How does a small helical protein hold on to a surface that is partly oily and partly charged? Our target, an Lrp/AsnC family transcriptional regulator from Variovorax sp., posed that problem. Its site combined a helix bearing both hydrophobic and charged side chains with a neighboring strand, so a binder had to cover the greasy parts without leaving polar groups stranded.

Here is the target: MDKVDRLLLDRLQRDCSTPVNDLGLMVNLSGAACWKRIQRLKSAGVITAEVALCDPAKLDRGTLAFVFVQARDHSQEWLKSFASALAQLPEVTAAYRLSGDIDYLLHVLVSDISDYDRFYQRLIRLVQLSNVSSSFAMERIKYSTAVPAQV

And here is the starting minibinder, of 63 residues: MRLTELEKLMLRLIEAVARGDEALEREMKRKIEEARKKLKDDREYYRAWAKIMDYRFKLFNER

The two are predicted to dock like this:
Amino acid sequence: MDKVDRLLLDRLQRDCSTPVNDLGLMVNLSGAACWKRIQRLKSAGVITAEVALCDPAKLDRGTLAFVFVQARDHSQEWLKSFASALAQLPEVTAAYRLSGDIDYLLHVLVSDISDYDRFYQRLIRLVQLSNVSSSFAMERIKYSTAVPAQV
Amino acid sequence: MRLTELEKLMLRLIEAVARGDEALEREMKRKIEEARKKLKDDREYYRAWAKIMDYRFKLFNER
């Protein structure tokens, strides 16, 4: 991965709709050369997807909860079951296995508290958990999907 | 456990959702929003919800 690739990644993560010829002007390459670099970055798995980012509130998903989970079971079988349950819960937009006293953190988007309770009931029925606690985000101070490409 | 008036409304909302009682759900949502407006700080509102959701988990596990 060279300096040009890192510049392209920084720009594309801010605005993926930038035309390839404009990217070429930015890095002193032809549009075709930029396109080839981008295809290699996709093949290598550096660029994993190209997606639209939406405002959750405008999709009636303006309530954000962080759900802290303690599992009763730490087996691989339980973990597969938990992953399968999360696949049935589109409200869960991210899930992380943690190294501390809390086993998992879930990032959950719902429309309101009633919708959160419907989600919550499905979660606790789909998997056996020893504890579940909720914190609701009052303010999103910073949010970025960009991974800093410069070292 | 002592529940504030807001927390009692929140628990009633959860019961309405569990029963599929849409009219009661709408009524409890309105009352909760009215009570929310009387709070000094929205932190109290979200803390009440977190408390009620934790309490609901405990009751579910004791069934």

Every structure and change in binding that I describe came from computation, and none was measured at the bench. A script chose the substitutions, and each trial was compared with the best design so far, which I call the template. Residues numbered above 100 belong to the target, and all the others to the binder.

We began with Y46H, on the binder's third helix, where tyrosine lay against the target's Phe136 and Met138. The mutant showed diminished predicted binding. It could not be placed reliably on the target, so I can only infer that the smaller, more polar histidine covered those oily side chains less well.

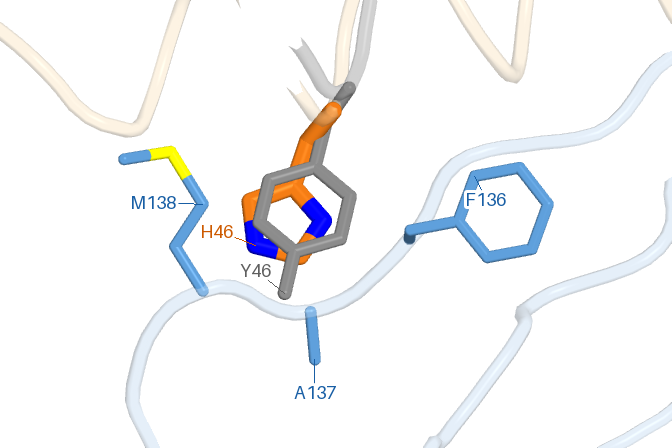
Y46H near the target's Phe136 and Met138, with the old side chain gray, the new one orange and target residues blue. Throughout, dashed lines are the polar contacts of just the one model drawn; the text follows the consensus of the predictions, so the two can differ.

Further along that helix, R56N replaced an arginine that touched Gln121 and formed a salt bridge with Asp117. Engineered into the template, it left predicted binding about the same, and was not adopted. Asparagine made no lasting contact, while the binder's Lys29 gained a hydrogen bond to Ser114. The salt bridge was apparently dispensable here.

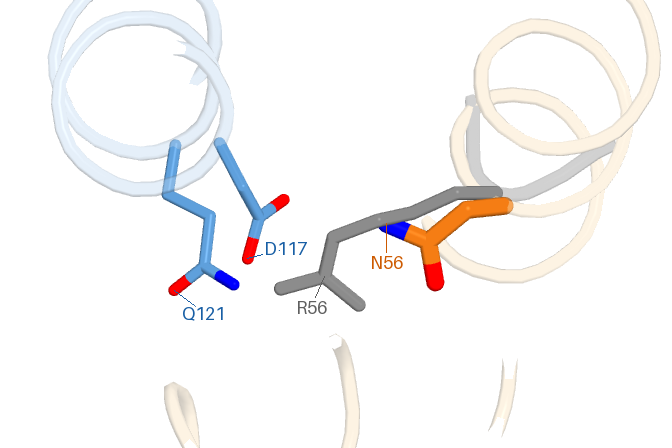
R56N beside the target's Asp117 and Gln121.

Next came V17I/F60R. Val17, on the first helix, rested against Ser114 and Arg118, and Phe60, late in the third, against Ile124. With both substitutions, the complex was expected to be less stable. No dependable arrangement emerged. Isoleucine may have crowded its neighbors, or arginine may have been repelled by the target's nearby Arg125, but the pair did not separate these possibilities.

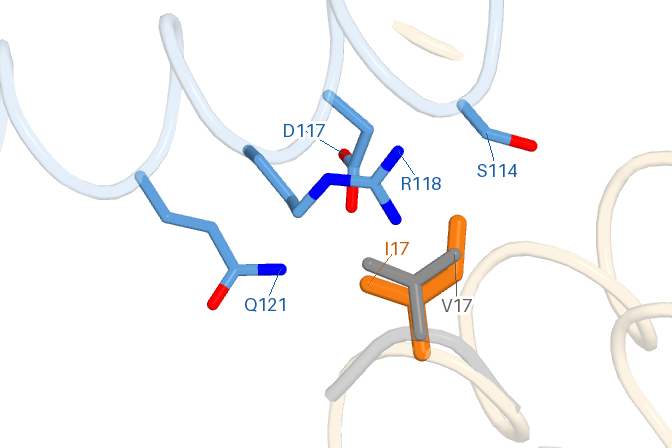
V17I with the target's Ser114, Asp117 and Arg118.

F60E exchanged that same ring on Ile124 for a carboxylate. It had little effect on predicted binding, and the template stayed. Glutamate only grazed Tyr120, Gln121 and Ile124, while Met53 lost touch with Tyr120 and Arg56 with Gln121. This suggested that the ring at position 60 contributed little.

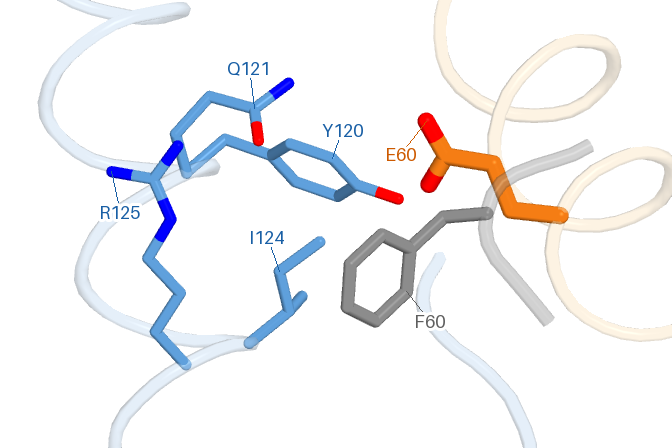
F60E near the target's Tyr120, Gln121 and Ile124.

F60Y instead added a hydroxyl to the ring touching Ile124. This made modelled binding no different, and was also left behind. Tyrosine kept the contact, presumably because the hydroxyl could be accommodated without displacing the ring.

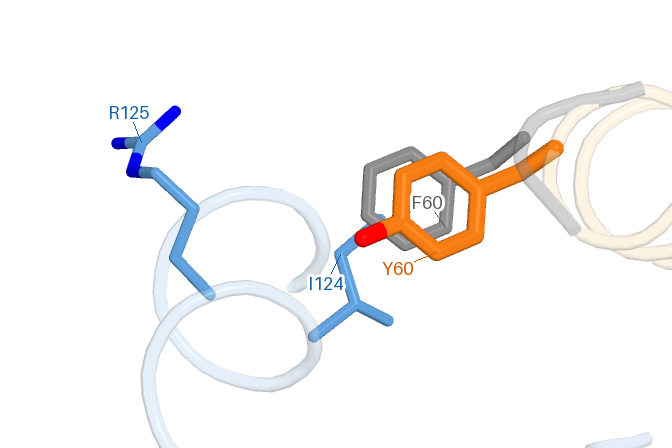
F60Y beside the target's Ile124 and Arg125.

In E25K/F60L, the Ile124 contact was altered together with Glu25 of the second helix, which lay against Ser114, hydrogen-bonded to it and paired with Arg118. For this mutant, computed binding was diminished. Its position on the target became uncertain. Lysine facing arginine was the natural suspect, although leucine's share was not isolated.

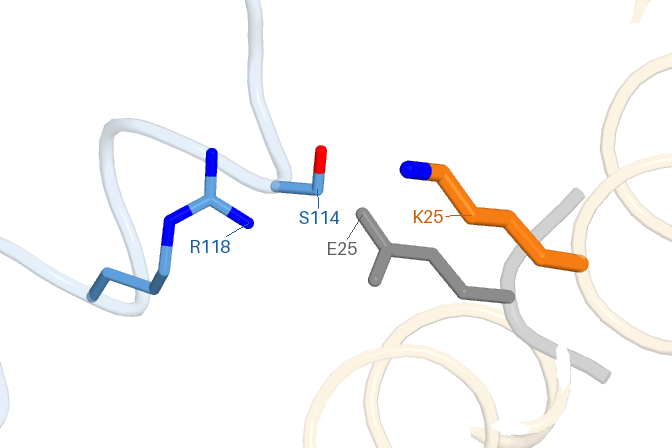
E25K with the target's Ser114 and Arg118.

K29D/R43E reversed two positive charges: Lys29, on the second helix, had a salt bridge to Asp112, and Arg43, on the third, leaned on Met138. Introduced into the template, the pair greatly loosened predicted binding. No trustworthy complex was obtained. Aspartate would plausibly repel Asp112, but the change at position 43 may also have mattered.

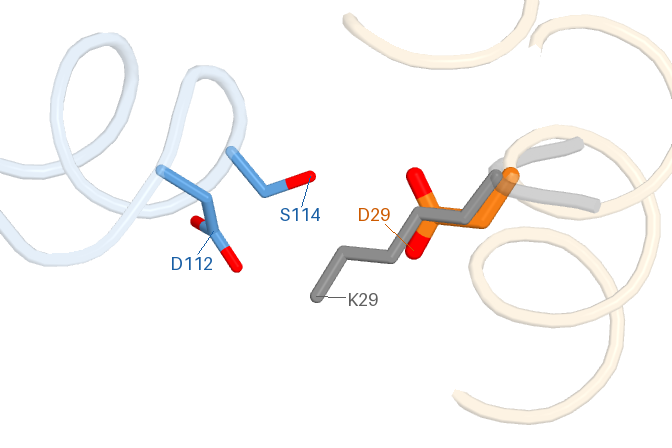
K29D near the target's Asp112 and Ser114.

K29R kept the positive charge of the lysine paired with Asp112. Once the binder acquired it, the complex was predicted to be less stable. There was no reliable model to explain why. Charge alone evidently did not suffice, and perhaps the broader guanidinium group fitted poorly.

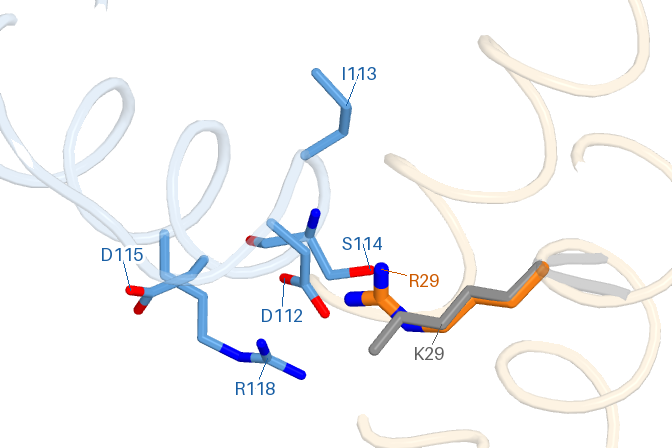
K29R laid onto the earlier design's pose, near the target's Asp112, Ser114 and Arg118.

E25S shortened the glutamate that engaged Ser114 and Arg118. It weakened predicted binding. The binder found no well-defined position, probably because serine had neither the charge nor the reach to serve both partners.

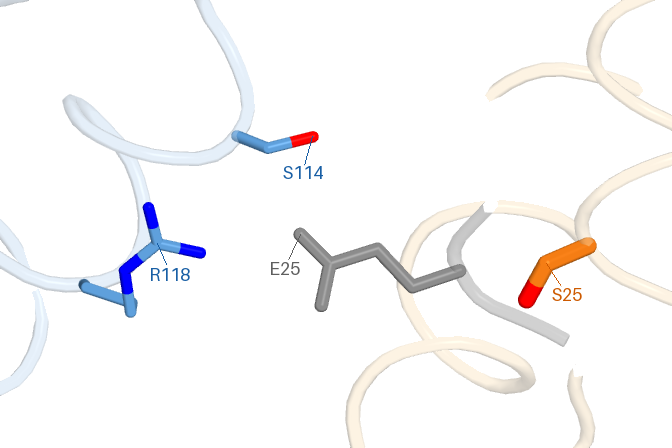
E25S with the target's Ser114 and Arg118.

Y46R put a long cation in place of the tyrosine on Phe136 and Met138. This made computed binding weaker. The docking was again uncertain. Taken with histidine, the result suggested that this patch preferred a broad, largely nonpolar ring.

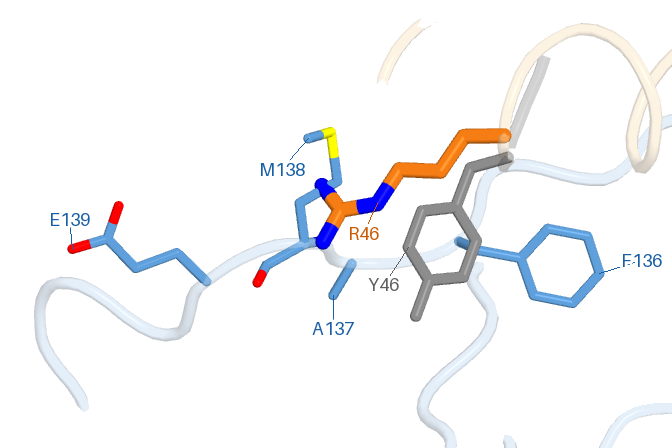
Y46R laid onto the earlier design's pose, near the target's Phe136 and Met138.

F57R/F60Y changed two rings on the third helix. Phe57 lay between Tyr120 and the strand residues Ser130, Asn131 and Val132, while Phe60 touched Ile124. The mutant's predicted binding was reduced. It could not be positioned with confidence. Since F60Y alone had been neutral, the likely cause was arginine, which would bring a charge into a partly hydrophobic recess.

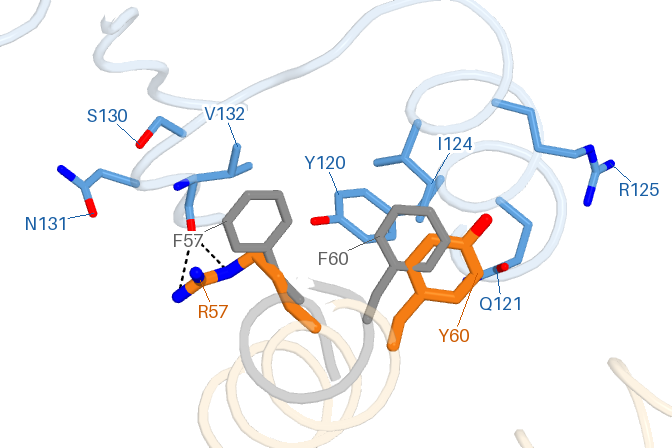
F57R/F60Y among the target's Tyr120, Ile124, Ser130, Asn131 and Val132.

W49F trimmed the tryptophan on the third helix that contacted Ile113 and Phe136. Built into the template, it greatly tightened predicted binding. Phenylalanine kept both partners and added Tyr116. On the first helix, Met10 now reached Ile113, and Leu13 reached Ile113 and Ser114. I would infer that the smaller ring fitted this hydrophobic cluster better and let the helices settle around it. This design became the template.

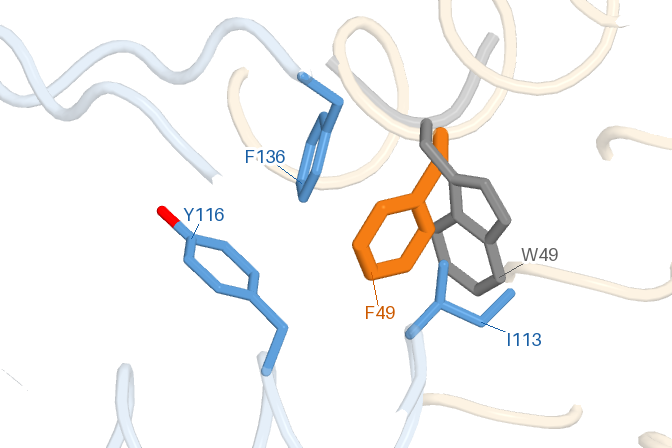
W49F among the target's Ile113, Tyr116 and Phe136.

On that background, E25Q/F60L altered the partner of Ser114 and Arg118, along with the ring near Ile124. With these in place, the complex was expected to be far less stable. Glutamine merely brushed Arg118, as leucine did Ile124. Lys29 hydrogen-bonded to Ser114 but also sat close to the like charge of Arg118. Removing the carboxylate may have left those cations uncompensated, though leucine could have contributed.

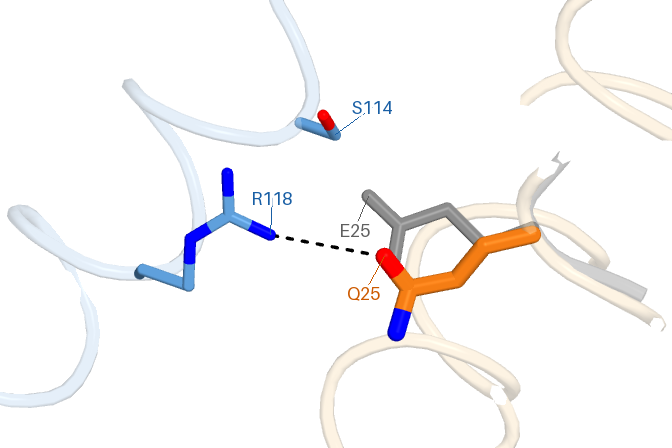
E25Q beside the target's Ser114 and Arg118.

F49E placed an acid where phenylalanine met Ile113, Tyr116 and Phe136. It weakened modelled binding. Glutamate still touched Ile113 and Phe136 but not Tyr116, and the binder's Met10, Leu13 and Tyr45 all left Ile113. New contacts, from Ile14 to Ile113, Lys29 to Ser114 and Tyr46 to Ala137, did not compensate. Burying a charge in this oily cluster was probably costly.

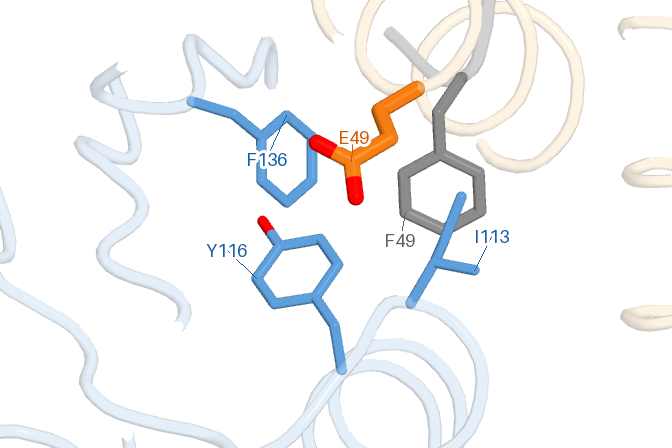
F49E among the target's Ile113, Tyr116 and Phe136.

L13F enlarged the first-helix leucine resting on Ile113 and Ser114. It made predicted binding weaker. The ring retained only Ser114, Met10 lost Ile113, and Val17 lost Ser114 and Arg118, although Asp54 picked up Ser133. The extra bulk seemed to prop the first helix away from the target.

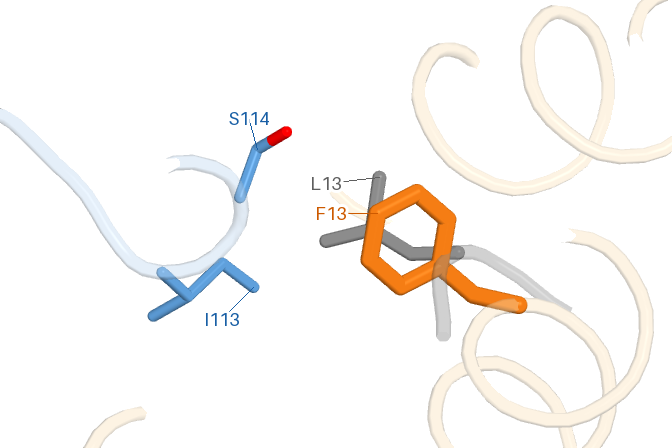
L13F beside the target's Ile113 and Ser114.

E25D/F60L shortened the acid facing Ser114 and Arg118 and again replaced the ring near Ile124. This mutant had diminished computed binding. Aspartate preserved the hydrogen bond and salt bridge but lost the snug contact with Ser114, and leucine scarcely reached Ile124. Either could explain the decline. Still, it was milder than with E25Q/F60L, which differed only at position 25 and so pointed to the value of a negative charge there.

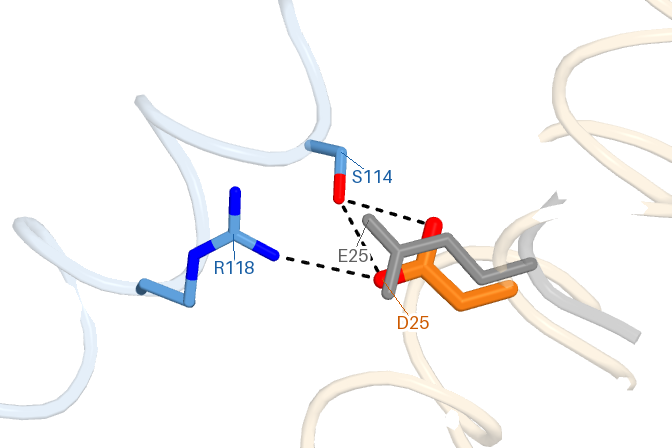
E25D with the target's Ser114 and Arg118.

E25Q/M53F neutralized the partner of Ser114 and Arg118 and changed Met53, the third-helix residue lying along Tyr116, Asp117 and Tyr120. Engineered into the template, the pair sharply loosened predicted binding. No credible arrangement remained. A rigid ring might not fit where flexible methionine did, but E25Q had already featured in a large loss, so I cannot blame phenylalanine in particular.

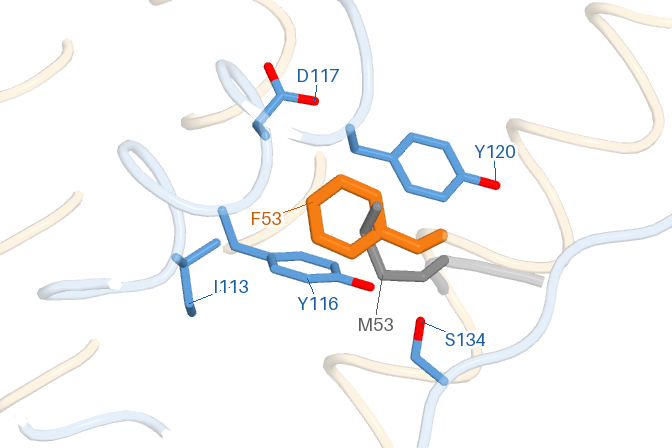
M53F among the target's Tyr116, Asp117 and Tyr120.

In D41V/R56H, the loop residue Asp41 had only skimmed Met138, while Arg56 paired with Asp117 and touched Tyr120 and Gln121. Given both substitutions, the complex was predicted to be less stable. Neither new side chain held a steady contact. Met10 lost Ile113 and Val17 lost Ser114, though Met53 gained a backbone hydrogen bond with Tyr120. Because R56N had been tolerated on the earlier template, the missing salt bridge was not a convincing explanation, and the cause stayed unclear.

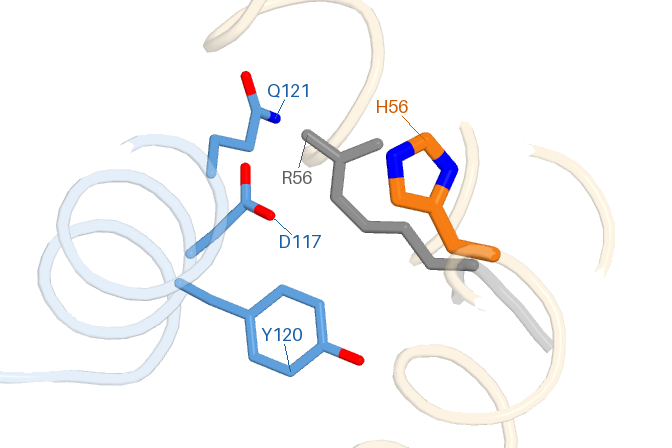
R56H near the target's Asp117, Tyr120 and Gln121.

I14S/Y45F changed Ile14, which sat against Asp117 from the first helix, and Tyr45, which touched Ile113 from the third. The pair improved predicted binding. Ser14 hydrogen-bonded to Asp117 and made a backbone hydrogen bond with Gln121, while Phe45 stayed on Ile113. Met53 gained a backbone hydrogen bond with Tyr120 and Phe60 reached Arg125, whereas Met10 left Ile113 and the Arg56 salt bridge disappeared. A hydroxyl plausibly suited the carboxylate better than a hydrocarbon did, and a plain ring suited isoleucine, but neither substitution was tested alone. Both were carried forward.

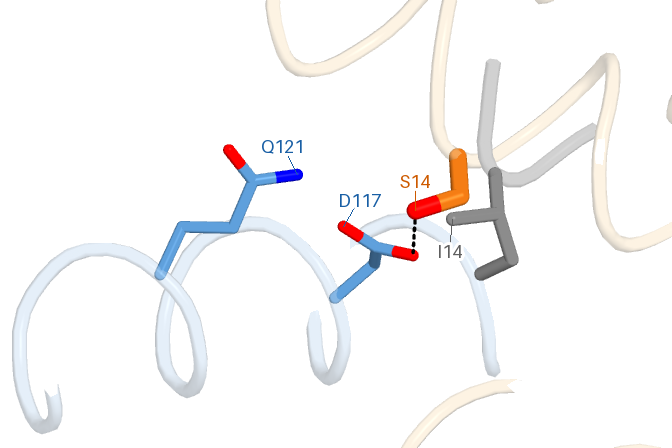
I14S beside the target's Asp117 and Gln121.

That brought us to the best design overall, which carried I14S/Y45F/W49F. It had a confidently modelled interface and was predicted to bind far better than the starting binder.

Here is its sequence: MRLTELEKLMLRLSEAVARGDEALEREMKRKIEEARKKLKDDREFYRAFAKIMDYRFKLFNER

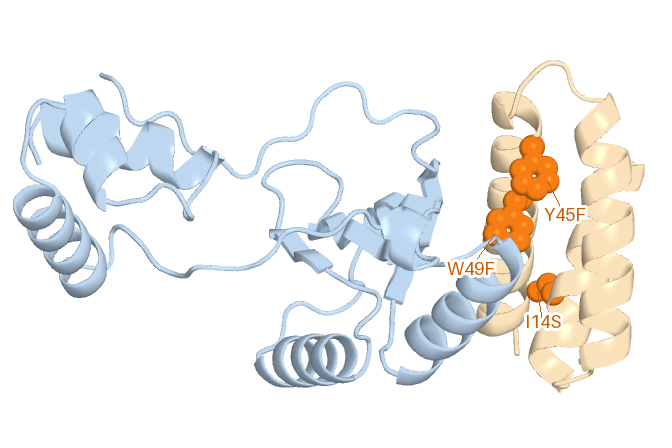
The whole final complex, with the target pale blue, the binder pale orange and side chains that differ from the start as orange spheres.

So what does this target want from a binder? Above all, the predictions favored well-fitted hydrophobic cover for its Ile113, Tyr116 and Phe136. That meant phenylalanine at binder position 49, in preference to tryptophan or an acid, with Leu13, Ile32 and Phe45 around Ile113 and no bulky ring at 13. They favored keeping Tyr46 on Phe136 and, less directly, Phe57 between Tyr120 and the strand, avoiding arginine at either position. Met53 lay along the target helix, though its role was never isolated.

On the polar side, the predictions favored Glu25 for Ser114 and Arg118, and Lys29 for Asp112, where even arginine was a poor replacement. A small hydrogen-bond donor at 14, facing Asp117, was favored in combination with Phe45. Positions 56 and 60 each tolerated some change. The designs to avoid, on this computed evidence, were those that crowded the hydrophobic cluster, put a charge into it, or broke the charge pairing beside it.